# Nanobody variants against an Actinomycetes DNA alkylation repair protein

Target, a DNA alkylation repair protein from Actinomycetes (possibly a single domain): MKKSPHAEELRLAWSADPDPVVASAGWALTTERVAKKPDGLDLAGLLDVIEAEMKDAPDRLQWAMNHCLAQIGIAHAEHRARAIDIGERLEVLKDYPTSPGCTSPFAPIWITEMVRRQGN

Starting nanobody, numbered sequentially along the chain: EVQLVESGGGVVQPGRSLRLSCAASGFTLHNKYMHWVRQAPGKGLEWIGWIFSSMHQLYNPSLKSLVTISRDDSTNTLYLQMNSLRAEDTAIYYCARSKSRYSGRNFDYWGKGTLVTVSS

Structure prediction before any mutation:
Amino acid sequence: MKKSPHAEELRLAWSADPDPVVASAGWALTTERVAKKPDGLDLAGLLDVIEAEMKDAPDRLQWAMNHCLAQIGIAHAEHRARAIDIGERLEVLKDYPTSPGCTSPFAPIWITEMVRRQGN
Amino acid sequence: EVQLVESGGGVVQPGRSLRLSCAASGFTLHNKYMHWVRQAPGKGLEWIGWIFSSMHQLYNPSLKSLVTISRDDSTNTLYLQMNSLRAEDTAIYYCARSKSRYSGRNFDYWGKGTLVTVSS
């Protein structure tokens, strides 16, 4: 089986790792789970961590947390308003230079545009 | 009016277990980074670990197998469980709060400490 009882333990441990490269990998796995296998995942708790950590996180980890914030808002309507509010207050990647034809990685813009494209 | 009051210290025999408590007032433990730190006689501060939630915590690797941090939000109390105590665990144990795990170990509030003496 690809999934072992230890896969979730590894995701949680990596996401808390003091090395931002390891932590960003844990958050990448978390973002994948938000999109593909959210059953049993504490989405409100993830938003709590993002709200507390993302602004001060080292750059690579900050980017991974921002991606997770956007994915929560895109995929889960019940958390969308909170995800947008967190993005607006923290302003992570707000002024990121965005190429023509691309969507800004700023989570309020990213969430809003993806929801618009899908009718959500 | 933020206060952190540690308790549960005392004299304990090697090999025994001990649980320390940290009563918090003036704020709620929910969504705070709470730490345990210790200082052995003649030594510098040694960080034990932090807890943000049951699913988001980190331990000093050298102590990870010997300690567990937990909290009870209903009593607003932080705990440190220590097992297989050794003479080198003799120290003053402090609880502390930080703004985020990335503010370094810049703690904005500390308790007064509780002394643990491990002696035969």

All structures and binding outcomes here are a computer model's predictions, not measurements.

## Step 1: H56K

In the starting nanobody, which served as the first reference, CDR2 residue H56 lay against target A16 and V49 and hydrogen-bonded to E53. Lysine was predicted to diminish binding sharply and was dropped. The variant could not be placed reliably, which suggests that a flexible cation cannot replace the compact imidazole ring, even beside a glutamate.

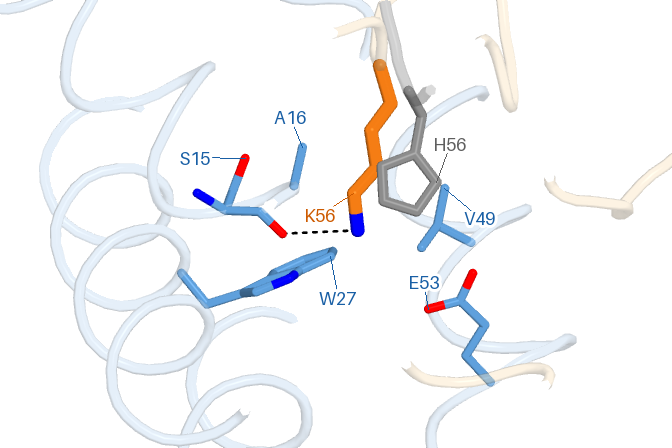
H56K near target A16, V49 and E53, with the old side chain gray, the new one orange and target residues blue. The close-ups each come from a single predicted structure, whose polar contacts are dashed; the description keeps to bonds found in a majority of the models.

## Step 2: N31R

N31, in CDR1, rested against target D48. Arginine was predicted to be tolerated without benefit, so the reference stood. It formed a salt bridge with D48 but also approached target R82, and that repulsion may have offset the attraction.

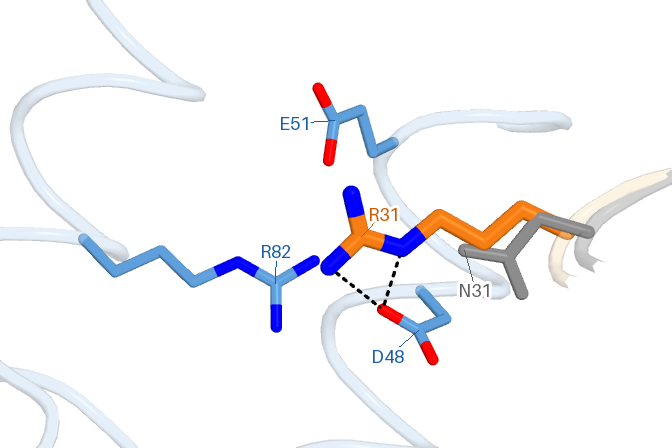
N31R beside target D48, E51 and R82.

## Step 3: S100L/R101L

In CDR3, S100 only grazed target A52 and D56. R101 hydrogen-bonded to the target backbone at S15, A16 and D17, lay against A16 and E53, and formed a salt bridge with E53. The paired leucines were computed to be highly unfavorable and were discarded. No dependable complex emerged. Losing arginine's polar network is the likeliest cause, although the mutations were not separated.

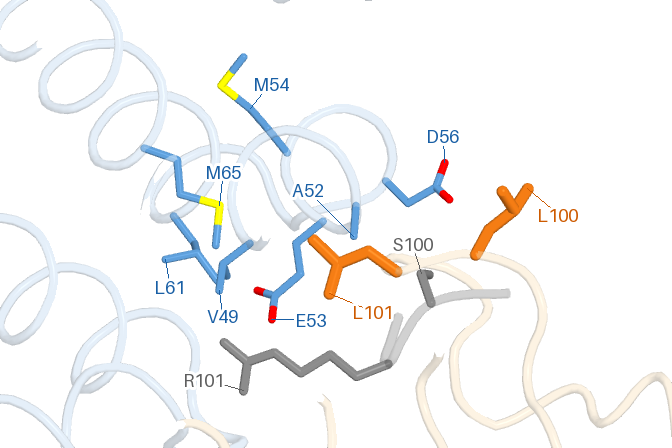
S100L/R101L overlaid on the reference pose, near target A52, E53 and D56.

## Step 4: Y102F

The ring of CDR3 residue Y102 sat among target E53, D56, A57, P58 and L61. Removing its hydroxyl was predicted to boost binding, and this variant became the reference. Phenylalanine kept the same neighbors, while binder W50 gained contact with target A16. This partly nonpolar patch may suit a ring with no hydroxyl to desolvate.

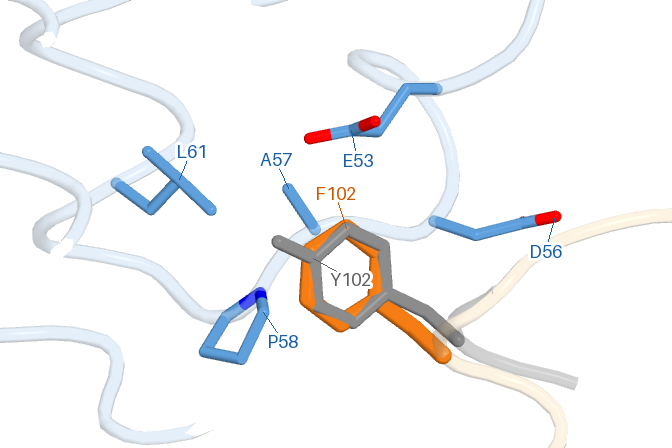
Y102F among target E53, D56, A57, P58 and L61.

## Step 5: L58Y

L58, in CDR2, touched target P18. Tyrosine was computed to be favorable and joined Y102F in the reference. It extended across target A16, D17 and P18, so the gain probably came from a broad, flat ring covering more of this stretch.

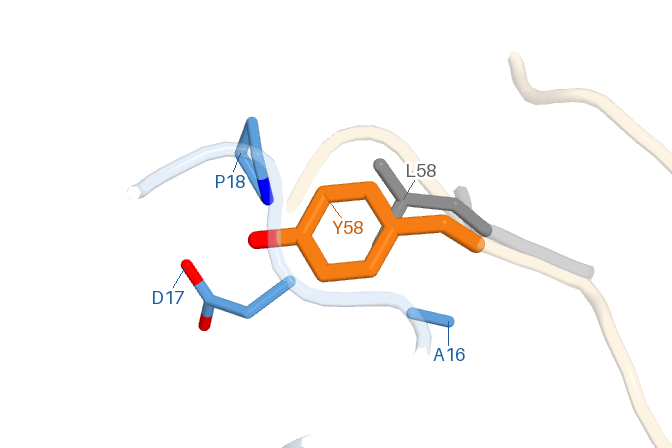
L58Y alongside target A16, D17 and P18.

## Step 6: F52L/M55F

Within CDR2, F52 contacted target D48, V49 and A52, and M55 met target L12. The double mutant was expected to be a stronger binder, and both mutations entered the reference. L52 retained target V49 and A52, while F55 spread over L12, G45, L46 and V49. Binder H30 gained a hydrogen bond to target D48, and N31 gained one to its backbone. Fuller hydrophobic packing at 55 or more room for CDR1 could explain the result, but neither mutation was tested alone.

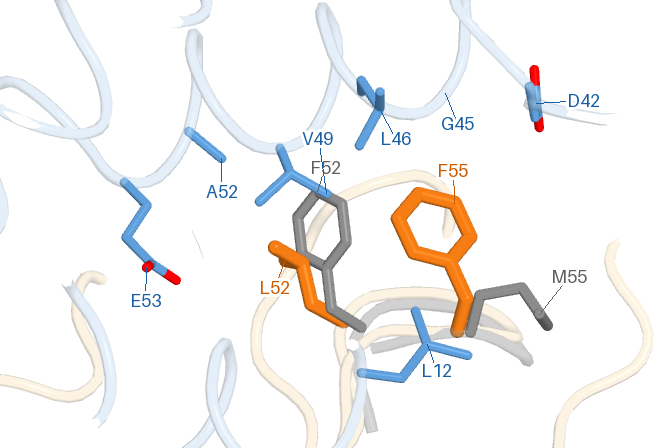
F52L/M55F with target L12, G45, L46, V49 and A52.

## Step 7: F55S/Y58F

Binder F55 covered target L12, G45, L46 and V49, and Y58 spanned target A16 to P18. Changing both was predicted to be very damaging, and the reference was retained. S55 merely brushed target L12, and F58 lost A16, although binder F102 picked up target D56. Uncovering the hydrophobic patch probably mattered most, but the missing tyrosine hydroxyl may have contributed.

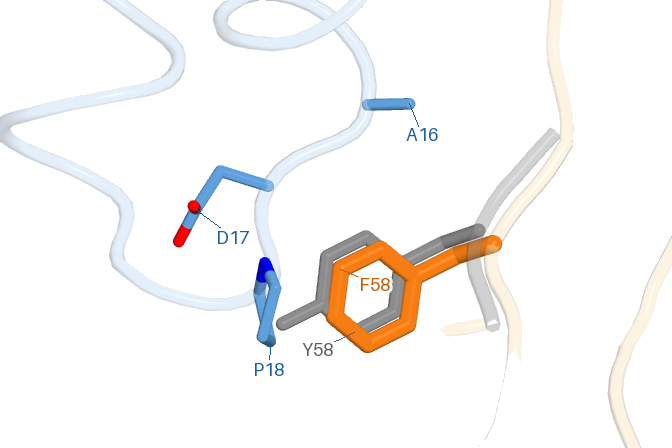
Y58F beside target A16, D17 and P18.

## Step 8: L52M

Binder L52 nestled against target V49 and A52. Methionine was predicted to be harmful and was not kept. It reached only V49, and binder N31 lost its hydrogen bond to the target D48 backbone. Branched leucine may fit this helix surface better than a longer, linear chain.

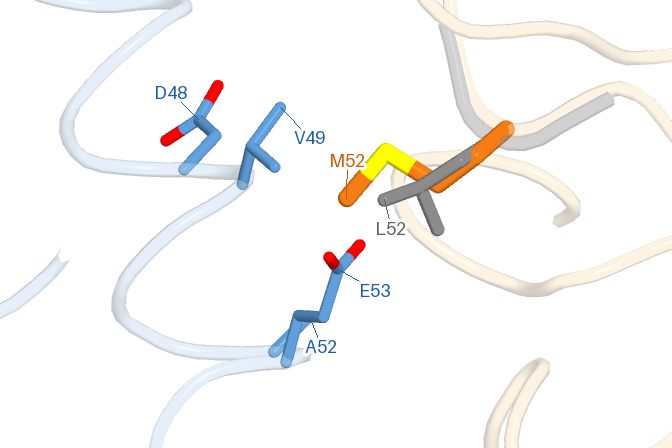
L52M near target D48, V49, A52 and E53.

## Step 9: H30K/F55I

H30, in CDR1, hydrogen-bonded to target D48, while F55 occupied the patch at target L12, G45, L46 and V49. The pair was predicted to be harmless but no better, leaving the reference unchanged. I55 held all of the patch except L12, K30 hardly reached D48, and binder N31 lost its backbone hydrogen bond. Unless the mutations offset each other, this suggests that another hydrophobic residue can serve at 55 and that the bonds to D48 are dispensable.

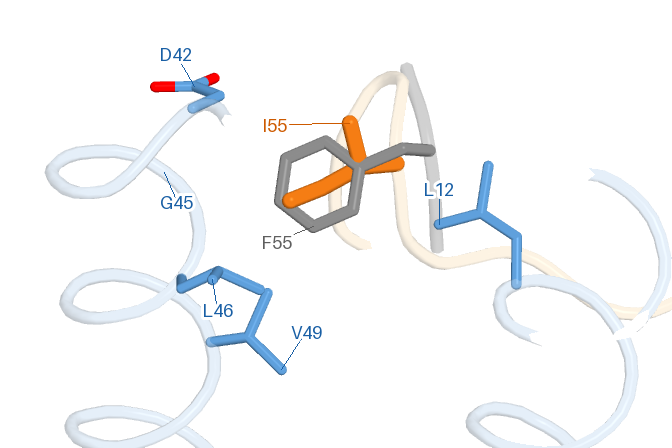
F55I with target L12, G45, L46 and V49.

## Step 10: L52V/R101H

Binder L52 touched target V49 and A52, and R101 linked the target's S15 to D17 backbone with E53. The variant was expected to be a far weaker binder and was set aside. Its position on the target was uncertain. Histidine probably lacked arginine's reach and steady charge, though the shorter valine may share responsibility.

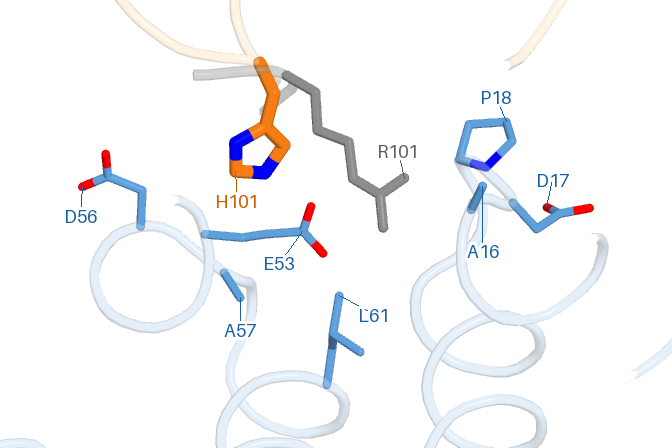
R101H overlaid on the reference pose, near target A16, D17 and E53.

## Step 11: Y33F

Y33, in CDR1, hydrogen-bonded to target E53. Phenylalanine was computed to be neutral, so tyrosine stayed. The new ring still leaned on E53. Binder K99 gained a salt bridge to target D56, while F102 lost contact with E53. The ring appears to matter more than its hydroxyl, although the new salt bridge may have compensated.

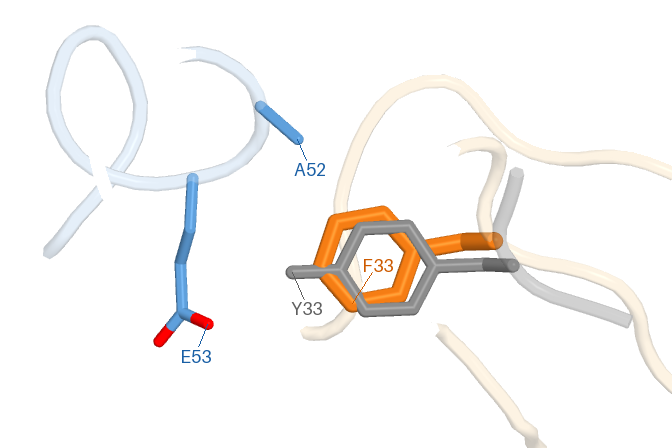
Y33F beside target A52 and E53.

## Step 12: Y33S/Q57Y

Binder Y33 bonded to target E53, whereas Q57, in CDR2, only skimmed target A16. Together the mutations were predicted to diminish binding, and neither was adopted. S33 made no consistent contact, and Y57 stayed peripheral. Binder Y58 lost target A16, though L52 gained target E53 and F102 gained target D56. Removing the ring at 33 is a plausible cause.

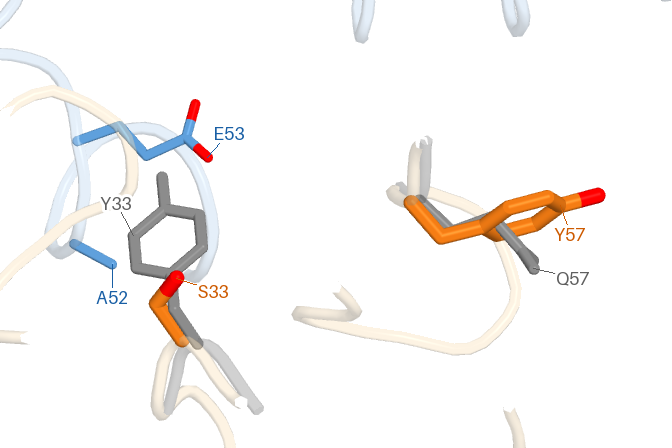
Y33S/Q57Y with target A52 and E53.

## Step 13: H56Y

Binder H56 fitted against target A16, V49 and E53, hydrogen-bonding to the last. Tyrosine was computed to be strongly unfavorable and was rejected. The model found no convincing arrangement, perhaps because the longer ring could neither fit the site nor reproduce histidine's bonding geometry.

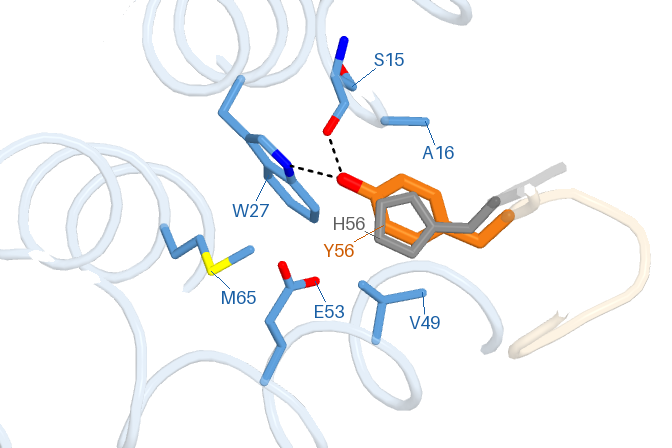
H56Y among target A16, W27, V49 and E53.

## Step 14: F102Y

Binder F102 lay against target E53, A57, P58 and L61. Restoring tyrosine was predicted to be harmful, so phenylalanine remained. The contacts were unchanged and do not explain the difference, but the result agreed with step 4 and with a possible cost of burying the hydroxyl.

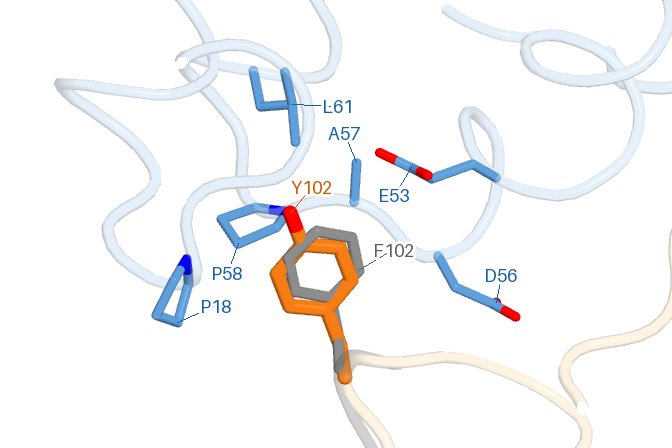
F102Y among target E53, A57, P58 and L61.

## Step 15: K99I/R101S

In CDR3, K99 had only glancing contact with target D56, while R101 engaged target E53 and the S15 to D17 backbone. These mutations were predicted to be severely damaging and were dropped. No trustworthy pose resulted. Serine is presumably too short to bridge those sites, though an effect of K99I cannot be excluded.

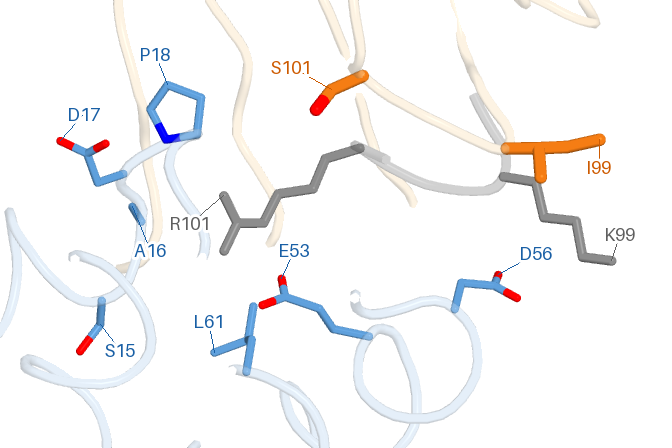
K99I/R101S overlaid on the reference pose, near target S15, A16, D17, E53 and D56.

## Step 16: Y33N/L52S

Binder Y33 and L52 met adjoining parts of the target, the first at E53 and the second at V49 and A52. With small polar residues at both positions, a much weaker binder was expected, and the reference stood. The complex could not be modelled with confidence. Both mutations removed nonpolar bulk, probably leaving this helix poorly covered.

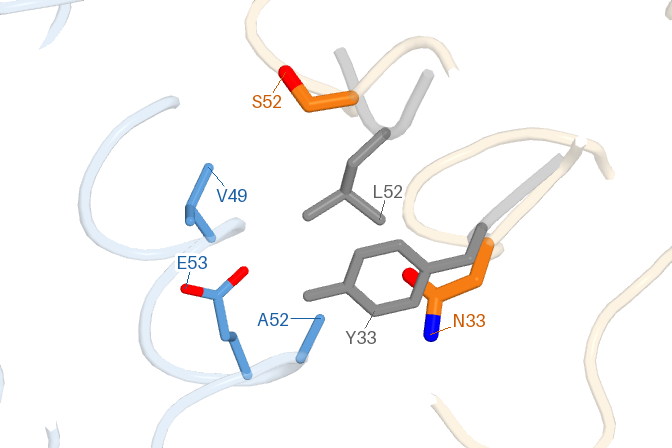
Y33N/L52S overlaid on the reference pose, near target V49, A52 and E53.

## Step 17: Y58R

Binder Y58 stretched over target A16, D17 and P18. Arginine was computed to be unfavorable and was not carried forward. It touched only P18 and made no salt bridge with D17, suggesting that this surface rewards ring packing more than complementary charge.

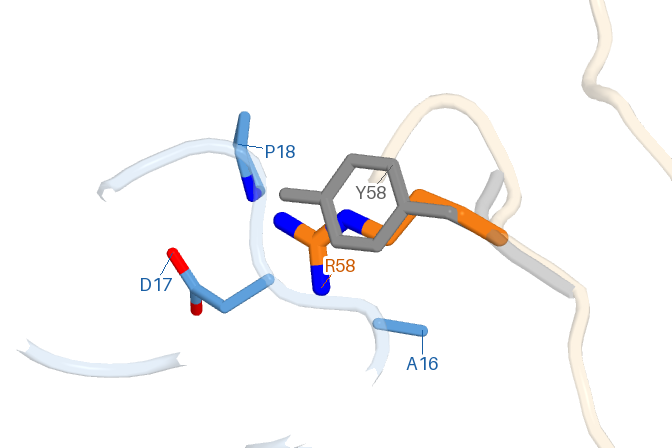
Y58R alongside target A16, D17 and P18.

## Step 18: Y33K

The hydroxyl of binder Y33 bonded to target E53. Lysine was predicted to diminish binding greatly, so the reference was kept. There was no reliable pose to inspect. Since phenylalanine was tolerated, the likely problem was exchanging an aromatic ring for a flexible, charged chain.

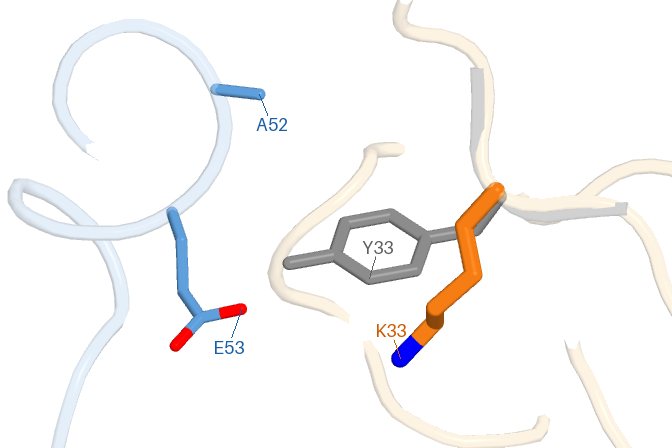
Y33K overlaid on the reference pose, near target A52 and E53.

## Step 19: H56W

Binder H56 sat between target A16, V49 and its hydrogen-bond partner E53. Tryptophan was predicted to be very harmful and was discarded. It contacted target S15, A16, W27 and V49 but no longer E53. Binder H30 lost its bond to target D48, and F55 lost target L12 and G45. The bulky indole seems to have displaced its neighbors while giving up histidine's polar contact.

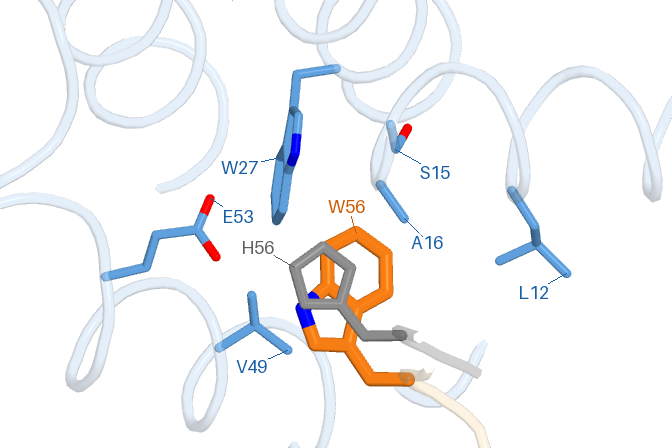
H56W among target S15, A16, W27, V49 and E53.

## The design carrying F52L/M55F/L58Y/Y102F

The best design overall was the reference set in step 6. It was expected to be a far stronger binder than the starting nanobody, and its interface was modelled with confidence.

Final sequence: EVQLVESGGGVVQPGRSLRLSCAASGFTLHNKYMHWVRQAPGKGLEWIGWILSSFHQYYNPSLKSLVTISRDDSTNTLYLQMNSLRAEDTAIYYCARSKSRFSGRNFDYWGKGTLVTVSS

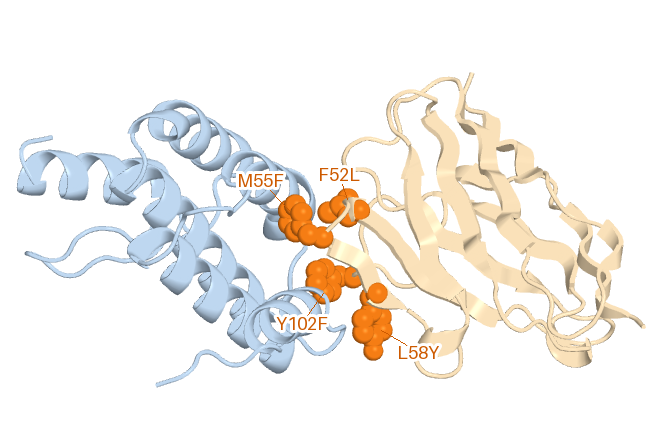
The whole final complex, with the target pale blue, the binder pale orange and the F52L/M55F/L58Y/Y102F side chains as orange spheres.

## What the predictions favor for this target

The predictions favor a polar center in which binder H56 and R101 both engage target E53 and A16. Lysine, tyrosine and tryptophan at 56 were each computed to be highly unfavorable. So was every variant lacking R101, although each carried a second mutation.

Around that center, they favor well-fitted nonpolar surfaces on the binder: an aromatic ring at 33, leucine over methionine at 52, and phenylalanine or possibly isoleucine at 55 for target G45, L46 and V49. Tyrosine at 58 suits target A16 to P18, and phenylalanine is preferred to tyrosine at 102, against target A57, P58 and L61. Binder positions 30 and 31 appear more forgiving.

They argue against small polar residues at 33, 52 and 55, though that evidence came from paired mutations. They also give no support to adding positive charge simply because a target acid is nearby: N31R brought no predicted gain, and Y33K, H56K and Y58R were all predicted to diminish binding.